Student: How does a binder grip a surface where exposed aromatic rings sit among charged side chains? The target is a DUF1033 family protein from Bacilli: MYEVIYMKADFEPWWMFEGWEEEVLSRQTFFDECHAMNFLEETLSNLRVKYKNESVKKNCFFAFWSENEKLSCEACSDDLQIYHGIILLFEGRPYSKWK

The starting nanobody, numbered sequentially along its chain, is: QVQLQESGGGSVQAGGSLRLSCVASGSTSGILLIDWYRQAPGKQRELVAGIAYYGITDYGDFVKGRFTISRDNAKNTVYLQMDSLKPEDTAVYYCAARKRIARFMTKRYWGHGTQVTVSS

A model of the two together, with the target as the first chain:
Amino acid sequence: MYEVIYMKADFEPWWMFEGWEEEVLSRQTFFDECHAMNFLEETLSNLRVKYKNESVKKNCFFAFWSENEKLSCEACSDDLQIYHGIILLFEGRPYSKWK
Amino acid sequence: QVQLQESGGGSVQAGGSLRLSCVASGSTSGILLIDWYRQAPGKQRELVAGIAYYGITDYGDFVKGRFTISRDNAKNTVYLQMDSLKPEDTAVYYCAARKRIARFMTKRYWGHGTQVTVSS
């Protein structure tokens, strides 16, 4: 079972910090790999139109951001960069190309 | 609230090795990630390596397999093994930690830095 996760957080999705699931905004589930990949490609295409910056890790973690989208944090003594993250999961774990 | 102490810096010849250590102390509950940055004179601080609690790692592109990050969670200590050192690796190396202080708020703490100098 495949899942395409959309999350919004002050950290990149590939870190998967404990509790990262609370940052999830949407989750789409697929039994078929082709349907999952088509949805992922459409999702990434839409984000690439919207965001200038992108970083990819392990072909299953995607981070998008605008340098102007930050969260003010006085307790941190800094502004926090907001990332729009996409994660492709297979069987509840980061997707691997190995079949 | 979190204090980070780097050690293991120093001078070595090109091709040599160093092992950096970063020990976290103070209010260490909730630390999610410890990473290493470096800053050479006149350059911006750049990521060297990072390791999350679950063992996920990341490296700067310039590392090219020469450095290895590892973690002893019981001691709140992160190690950076630096092999095949080059003169361009000369920099102050900073340890940093990310700690969750509230939902959607991950604060970064910085160490004081340790000097690494690589002679040709």

Tutor: It has to cover the greasy parts without leaving buried charges unpaired. Every structure and outcome here is a prediction, with no binding measurements behind it.

Student: How does K107R, in CDR3, rank against the start?

Tutor: About level in predicted binding. Neither version settles into a reliable pose, so contacts say nothing about this swap of positive side chains. We keep the start.

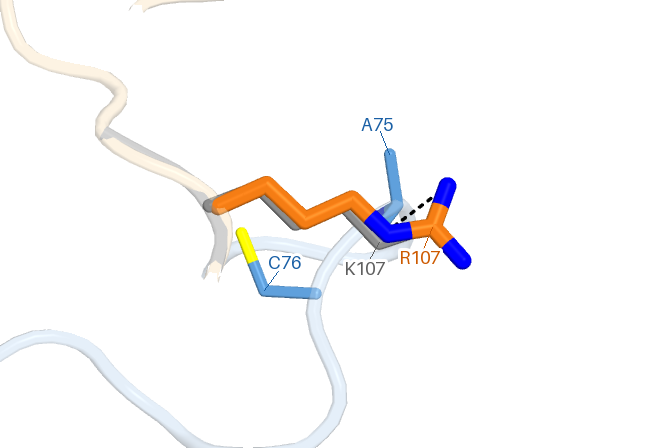
K107R with target Ala75 and Cys76; in close-ups the old side chain is gray, the new one orange and the target blue. Here and below, any dashes link polar atoms that lie close in one sampled model; the discussion ignores those that don't recur across predictions.

Student: How does F104M, also in CDR3, change binding?

Tutor: It boosts predicted binding. A pose emerges, with Met104 resting against target Lys8, Ala9 and Glu23. A flexible chain may fit where a rigid ring cannot. This mutant becomes the current lead.

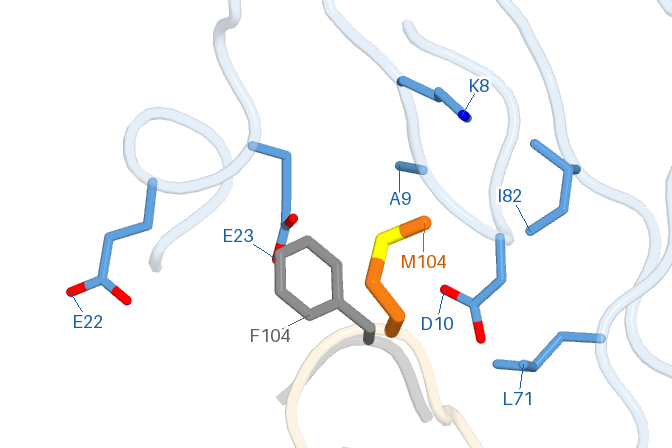
F104M with target Lys8, Ala9, Asp10, Glu22, Glu23, Leu71 and Ile82.

Student: Does R98W, in the same loop, bring stronger binding?

Tutor: No, predicted binding weakens sharply. Arg98 hydrogen-bonds to the backbone of target Asp10 and lies against Phe17. Tryptophan probably cannot reproduce that reach and geometry, and no dependable pose remains.

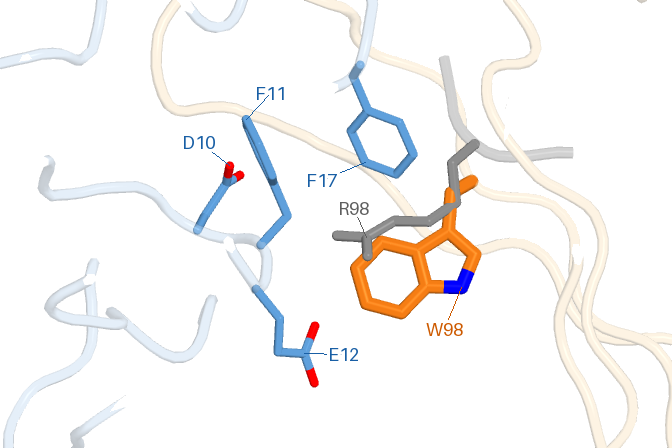
R98W with target Asp10, Phe11, Glu12 and Phe17.

Student: Is A52L, in CDR2, harmful or helpful?

Tutor: Harmful, the prediction suggests. Ala52 nestles against target Trp15, and with leucine the pose becomes uncertain. There may be room for little more than a methyl group.

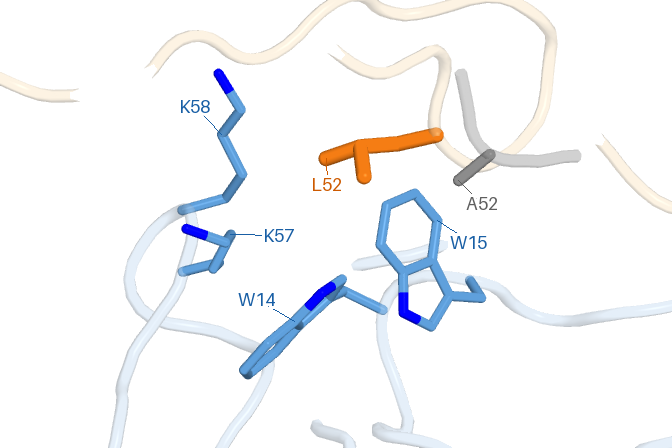
A52L with target Trp14, Trp15, Lys57 and Lys58.

Student: Is M105E, in CDR3, worth synthesizing for tighter binding?

Tutor: No, it is expected to bind worse. Met105 covers target Leu71, Cys73 and Leu80, a nonpolar patch on the strands. Glutamate gives no convincing pose, plausibly because burying a charge there is costly.

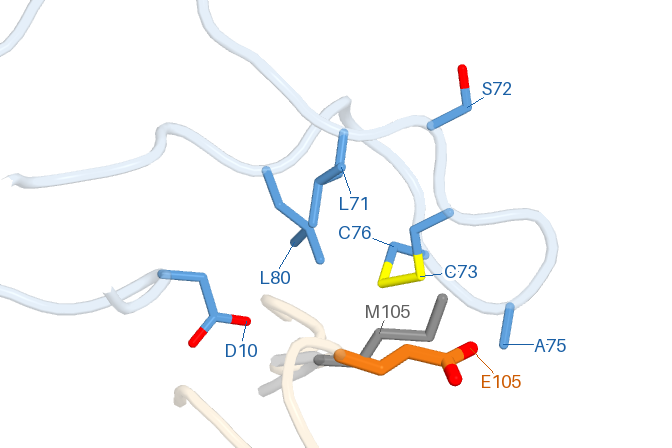
M105E with target Asp10, Leu71, Cys73 and Leu80, among others.

Student: Where does I31L, in CDR1, rank?

Tutor: Above the current lead in predicted binding, so it takes over. Neither side chain holds a steady target contact, which suggests an indirect effect. Binder Ile34 gains target Trp15, while binder Leu33 leaves Trp15 and Phe17. Binder Ile56 reaches target Lys57, and binder Arg100 moves its hydrogen bond from the backbone of target Glu18 to that of Gly19.

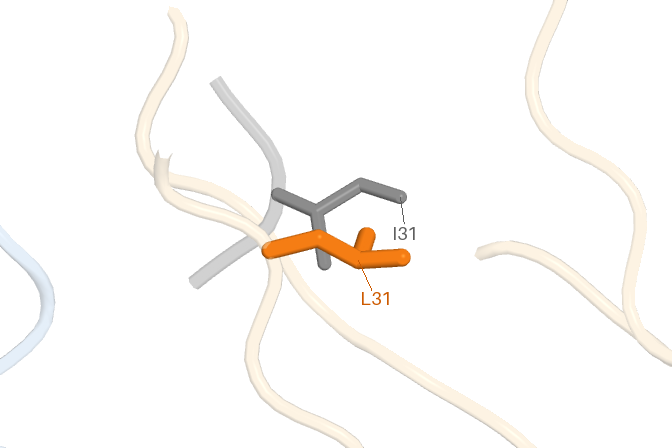
I31L, with no target residue close enough to draw.

Student: What does G30Y, next door, do to binding?

Tutor: It erodes predicted binding. The Gly30 backbone hydrogen-bonds to target Glu18, whereas tyrosine only leans on that residue. The bond from binder Arg98 to target Asp10 goes too. Glycine may allow a backbone shape that tyrosine resists.

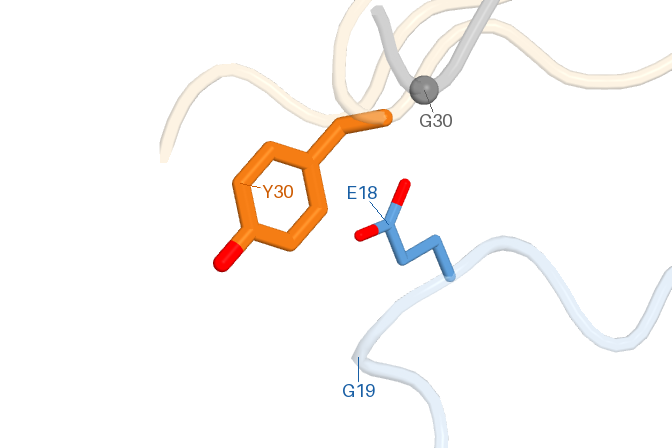
G30Y with target Glu18 and Gly19.

Student: Does I56T, in CDR2, strengthen binding?

Tutor: No, modelled binding weakens. Ile56 lies against target Lys57, Lys58 and Phe61, while Thr56 meets Trp15 in a shifted pose. Lysine stems are greasy, and the smaller, polar threonine probably covers them and the ring poorly.

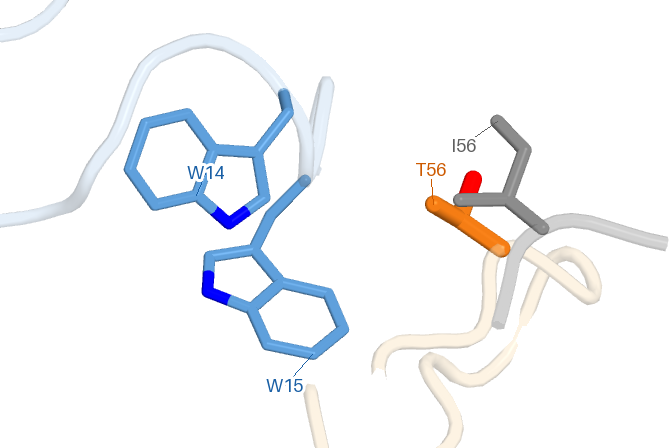
I56T with target Trp14 and Trp15, the old binder laid onto the new pose.

Student: Does M105G help or harm?

Tutor: It is predicted to do great harm. In the current lead, Met105 contacts target Cys73 and Cys76, and its backbone hydrogen-bonds to Asp10. Glycine only grazes these residues, and the pose moves. Together with the glutamate result, this suggests a need for nonpolar bulk.

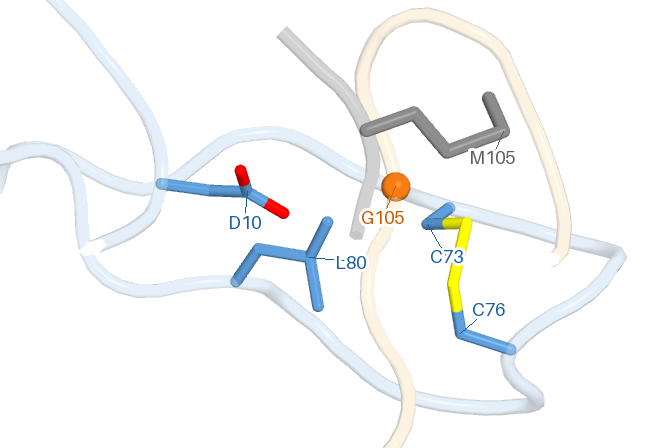
M105G with target Asp10, Cys73, Cys76 and Leu80.

Student: Would I51L, in CDR2, be worth making?

Tutor: No, the model expects worse binding. Ile51 just brushes target Trp15, and leucine has no steady contact. Elsewhere, binder Ile34 loses target Trp15 and binder Ile56 loses target Lys57. Altered branching may reposition the loops, though the contacts leave the cause open.

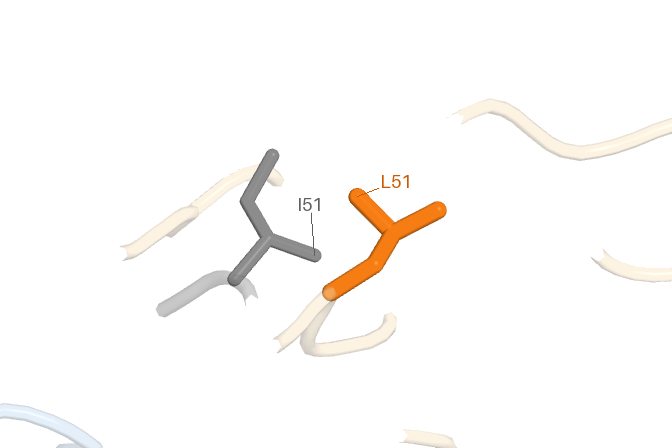
I51L, with no target residue close enough to draw.

Student: How does K107N compare with the current lead?

Tutor: It ranks far below in predicted binding. Lys107 only skims target Ala75, yet asparagine leaves no reliable pose. That faint contact cannot explain the drop. Length or positive charge may matter, since arginine makes no difference, though that comparison involves designs without a settled pose.

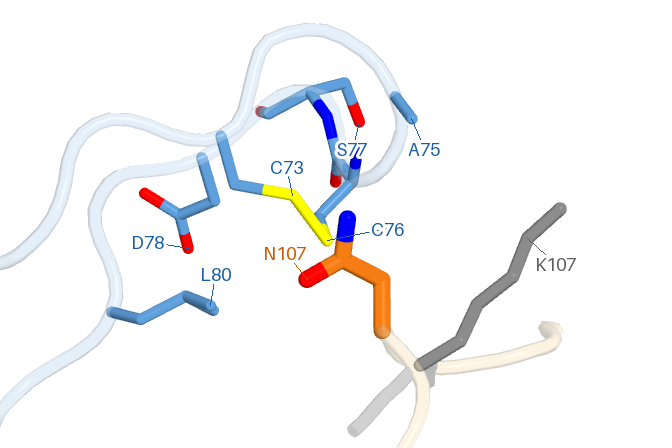
K107N laid onto the earlier pose, with target Cys73, Ala75, Cys76, Ser77, Asp78 and Leu80.

Student: What is the effect of L32I, in CDR1?

Tutor: It reduces predicted binding. Leu32 sits against target Phe17, while isoleucine keeps no steady contact, and binder Arg98 loses its bond to target Asp10. Branching nearer the backbone seems to spoil the fit despite the equal size.

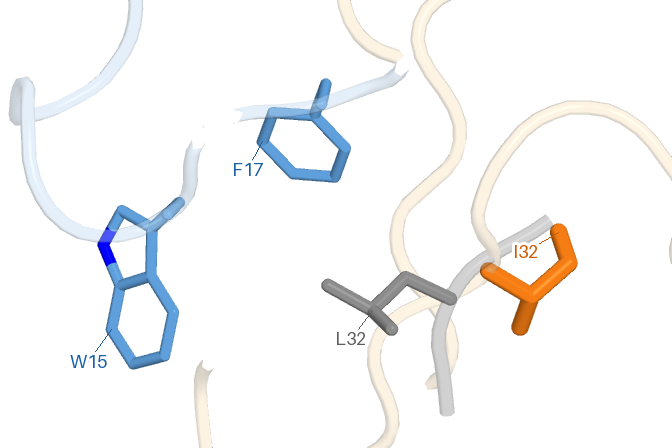
L32I with target Trp15 and Phe17.

Student: Does R100F, in CDR3, tighten binding?

Tutor: No, computed binding falls. Arg100 forms salt bridges with target Glu22 and Glu23, hydrogen-bonds to the Gly19 backbone and lies against Phe11. Phenylalanine keeps only the Phe11 contact, which apparently cannot make up for the lost polar pairing.

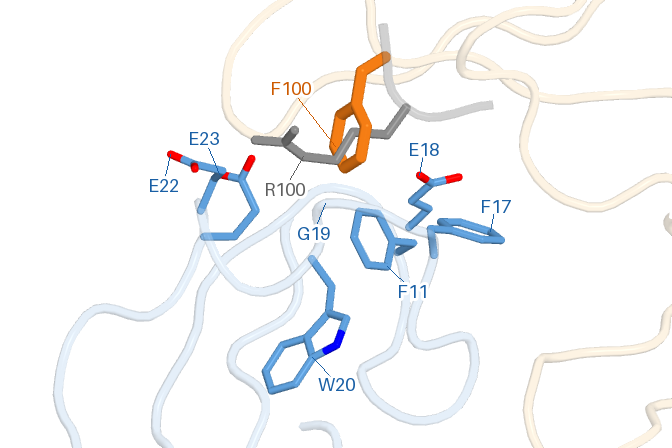
R100F with target Phe11, Gly19, Glu22 and Glu23, among others.

Student: Is R103I, in the same loop, helpful or harmful?

Tutor: Helpful, by the prediction. Arg103 hardly reaches target Glu22 and Glu23, whereas isoleucine settles against Glu22, perhaps along its carbon stem. Binder Tyr53 also gains target Trp15. A charge that is merely near acids seems worth less than a snug fit. This is now the current lead.

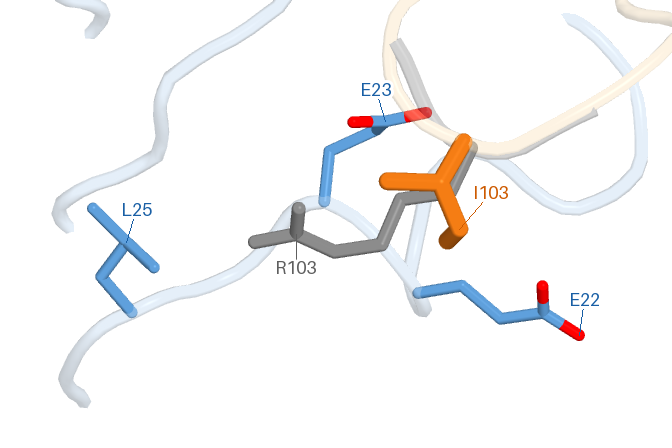
R103I with target Glu22, Glu23 and Leu25.

Student: Is R98W worth making in this background?

Tutor: No, it is expected to bind far worse. Arg98 still bonds to the target Asp10 backbone and contacts Phe17, and tryptophan again leaves no trustworthy pose. The intervening mutations do not seem to relax the need for arginine.

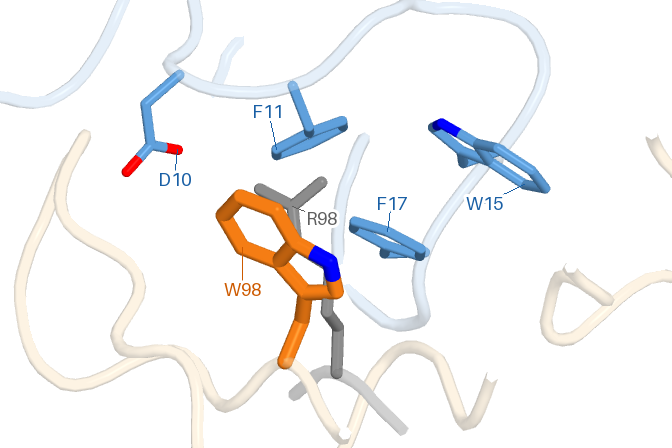
R98W with target Asp10, Phe11, Trp15 and Phe17.

Student: Where does Y54Q, in CDR2, rank?

Tutor: Far below the current lead in predicted binding. Tyr54 rests on target Pro94. In a shifted pose, glutamine hydrogen-bonds to the target Met16 backbone and touches Phe17 and Glu18, while binder Gly30 loses its bond to Glu18. The ring against proline may help hold the binder's orientation.

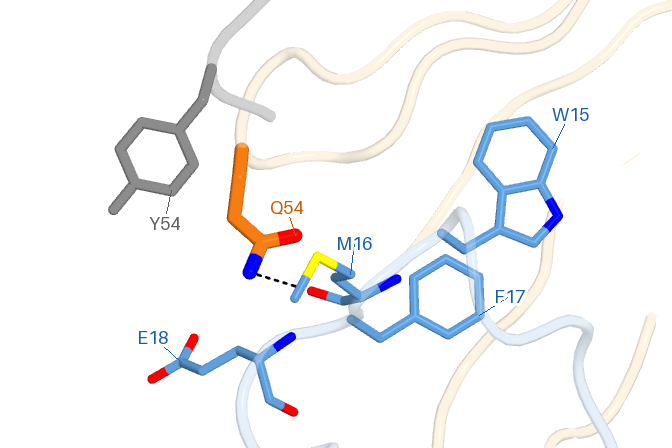
Y54Q with target Trp15, Met16, Phe17 and Glu18, the old binder laid onto the new pose.

Student: How does I56Y change binding?

Tutor: It severely erodes predicted binding. Ile56 fits among target Trp14, Lys57, Lys58 and Phe61, but tyrosine meets only Trp14 and Trp15 as the pose shifts. Since threonine also fares poorly, the spot seems to suit a medium-sized aliphatic chain.

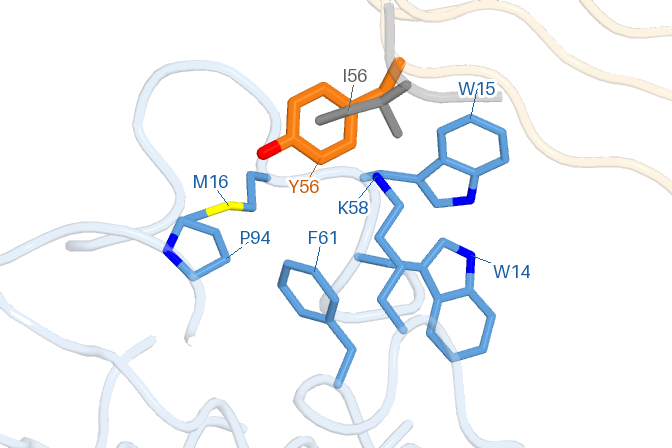
I56Y with target Trp14, Trp15, Lys58 and Phe61, among others, the old binder laid onto the new pose.

Student: Which design comes out best overall?

Tutor: The one carrying I31L/R103I/F104M. It is predicted to bind far better than the start, with moderate confidence in its interface. Its sequence is: QVQLQESGGGSVQAGGSLRLSCVASGSTSGLLLIDWYRQAPGKQRELVAGIAYYGITDYGDFVKGRFTISRDNAKNTVYLQMDSLKPEDTAVYYCAARKRIAIMMTKRYWGHGTQVTVSS

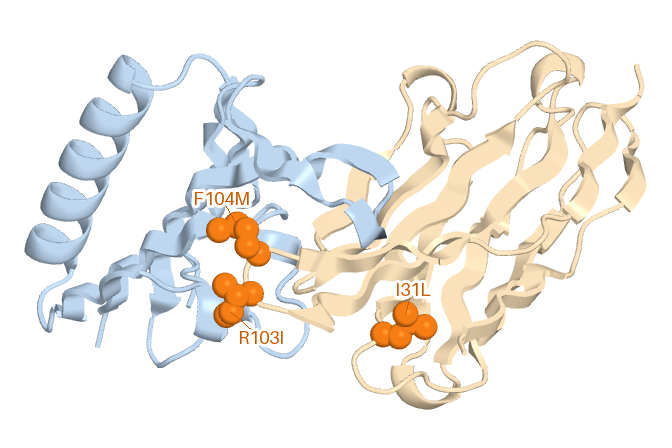
The final complex, with the target pale blue, the binder pale orange and the side chains that differ from the start as orange spheres.

Student: So what does this target want from a binder?

Tutor: The predictions favor closely fitted nonpolar side chains around its aromatic patch: binder Leu32 on target Phe17, Ile34 and Tyr53 on Trp15, a small Ala52 against Trp14 and Trp15, and Ile56 beside Phe61 and the lysines. The binder's Tyr54 ring covers target Pro94, and its Asp58 pairs with target Lys57.

In CDR3, they favor flexible, nonpolar Met104 and Met105 on the target's strands, and Ile103 against target Glu22. Arginine belongs where it has definite partners: Arg98 at the target Asp10 backbone, and Arg100 at target Glu22 and Glu23. Binder Thr106 also hydrogen-bonds to target Asp10, though no mutant probes it.

They also favor keeping the binder's Gly30, Leu31, Ile51 and a long, positive residue at 107. They disfavor aromatic replacements at binder positions 30, 56, 98 and 100, extra bulk at 52, and an acid or a missing side chain at 105. Even swapping leucine and isoleucine can move predicted binding either way.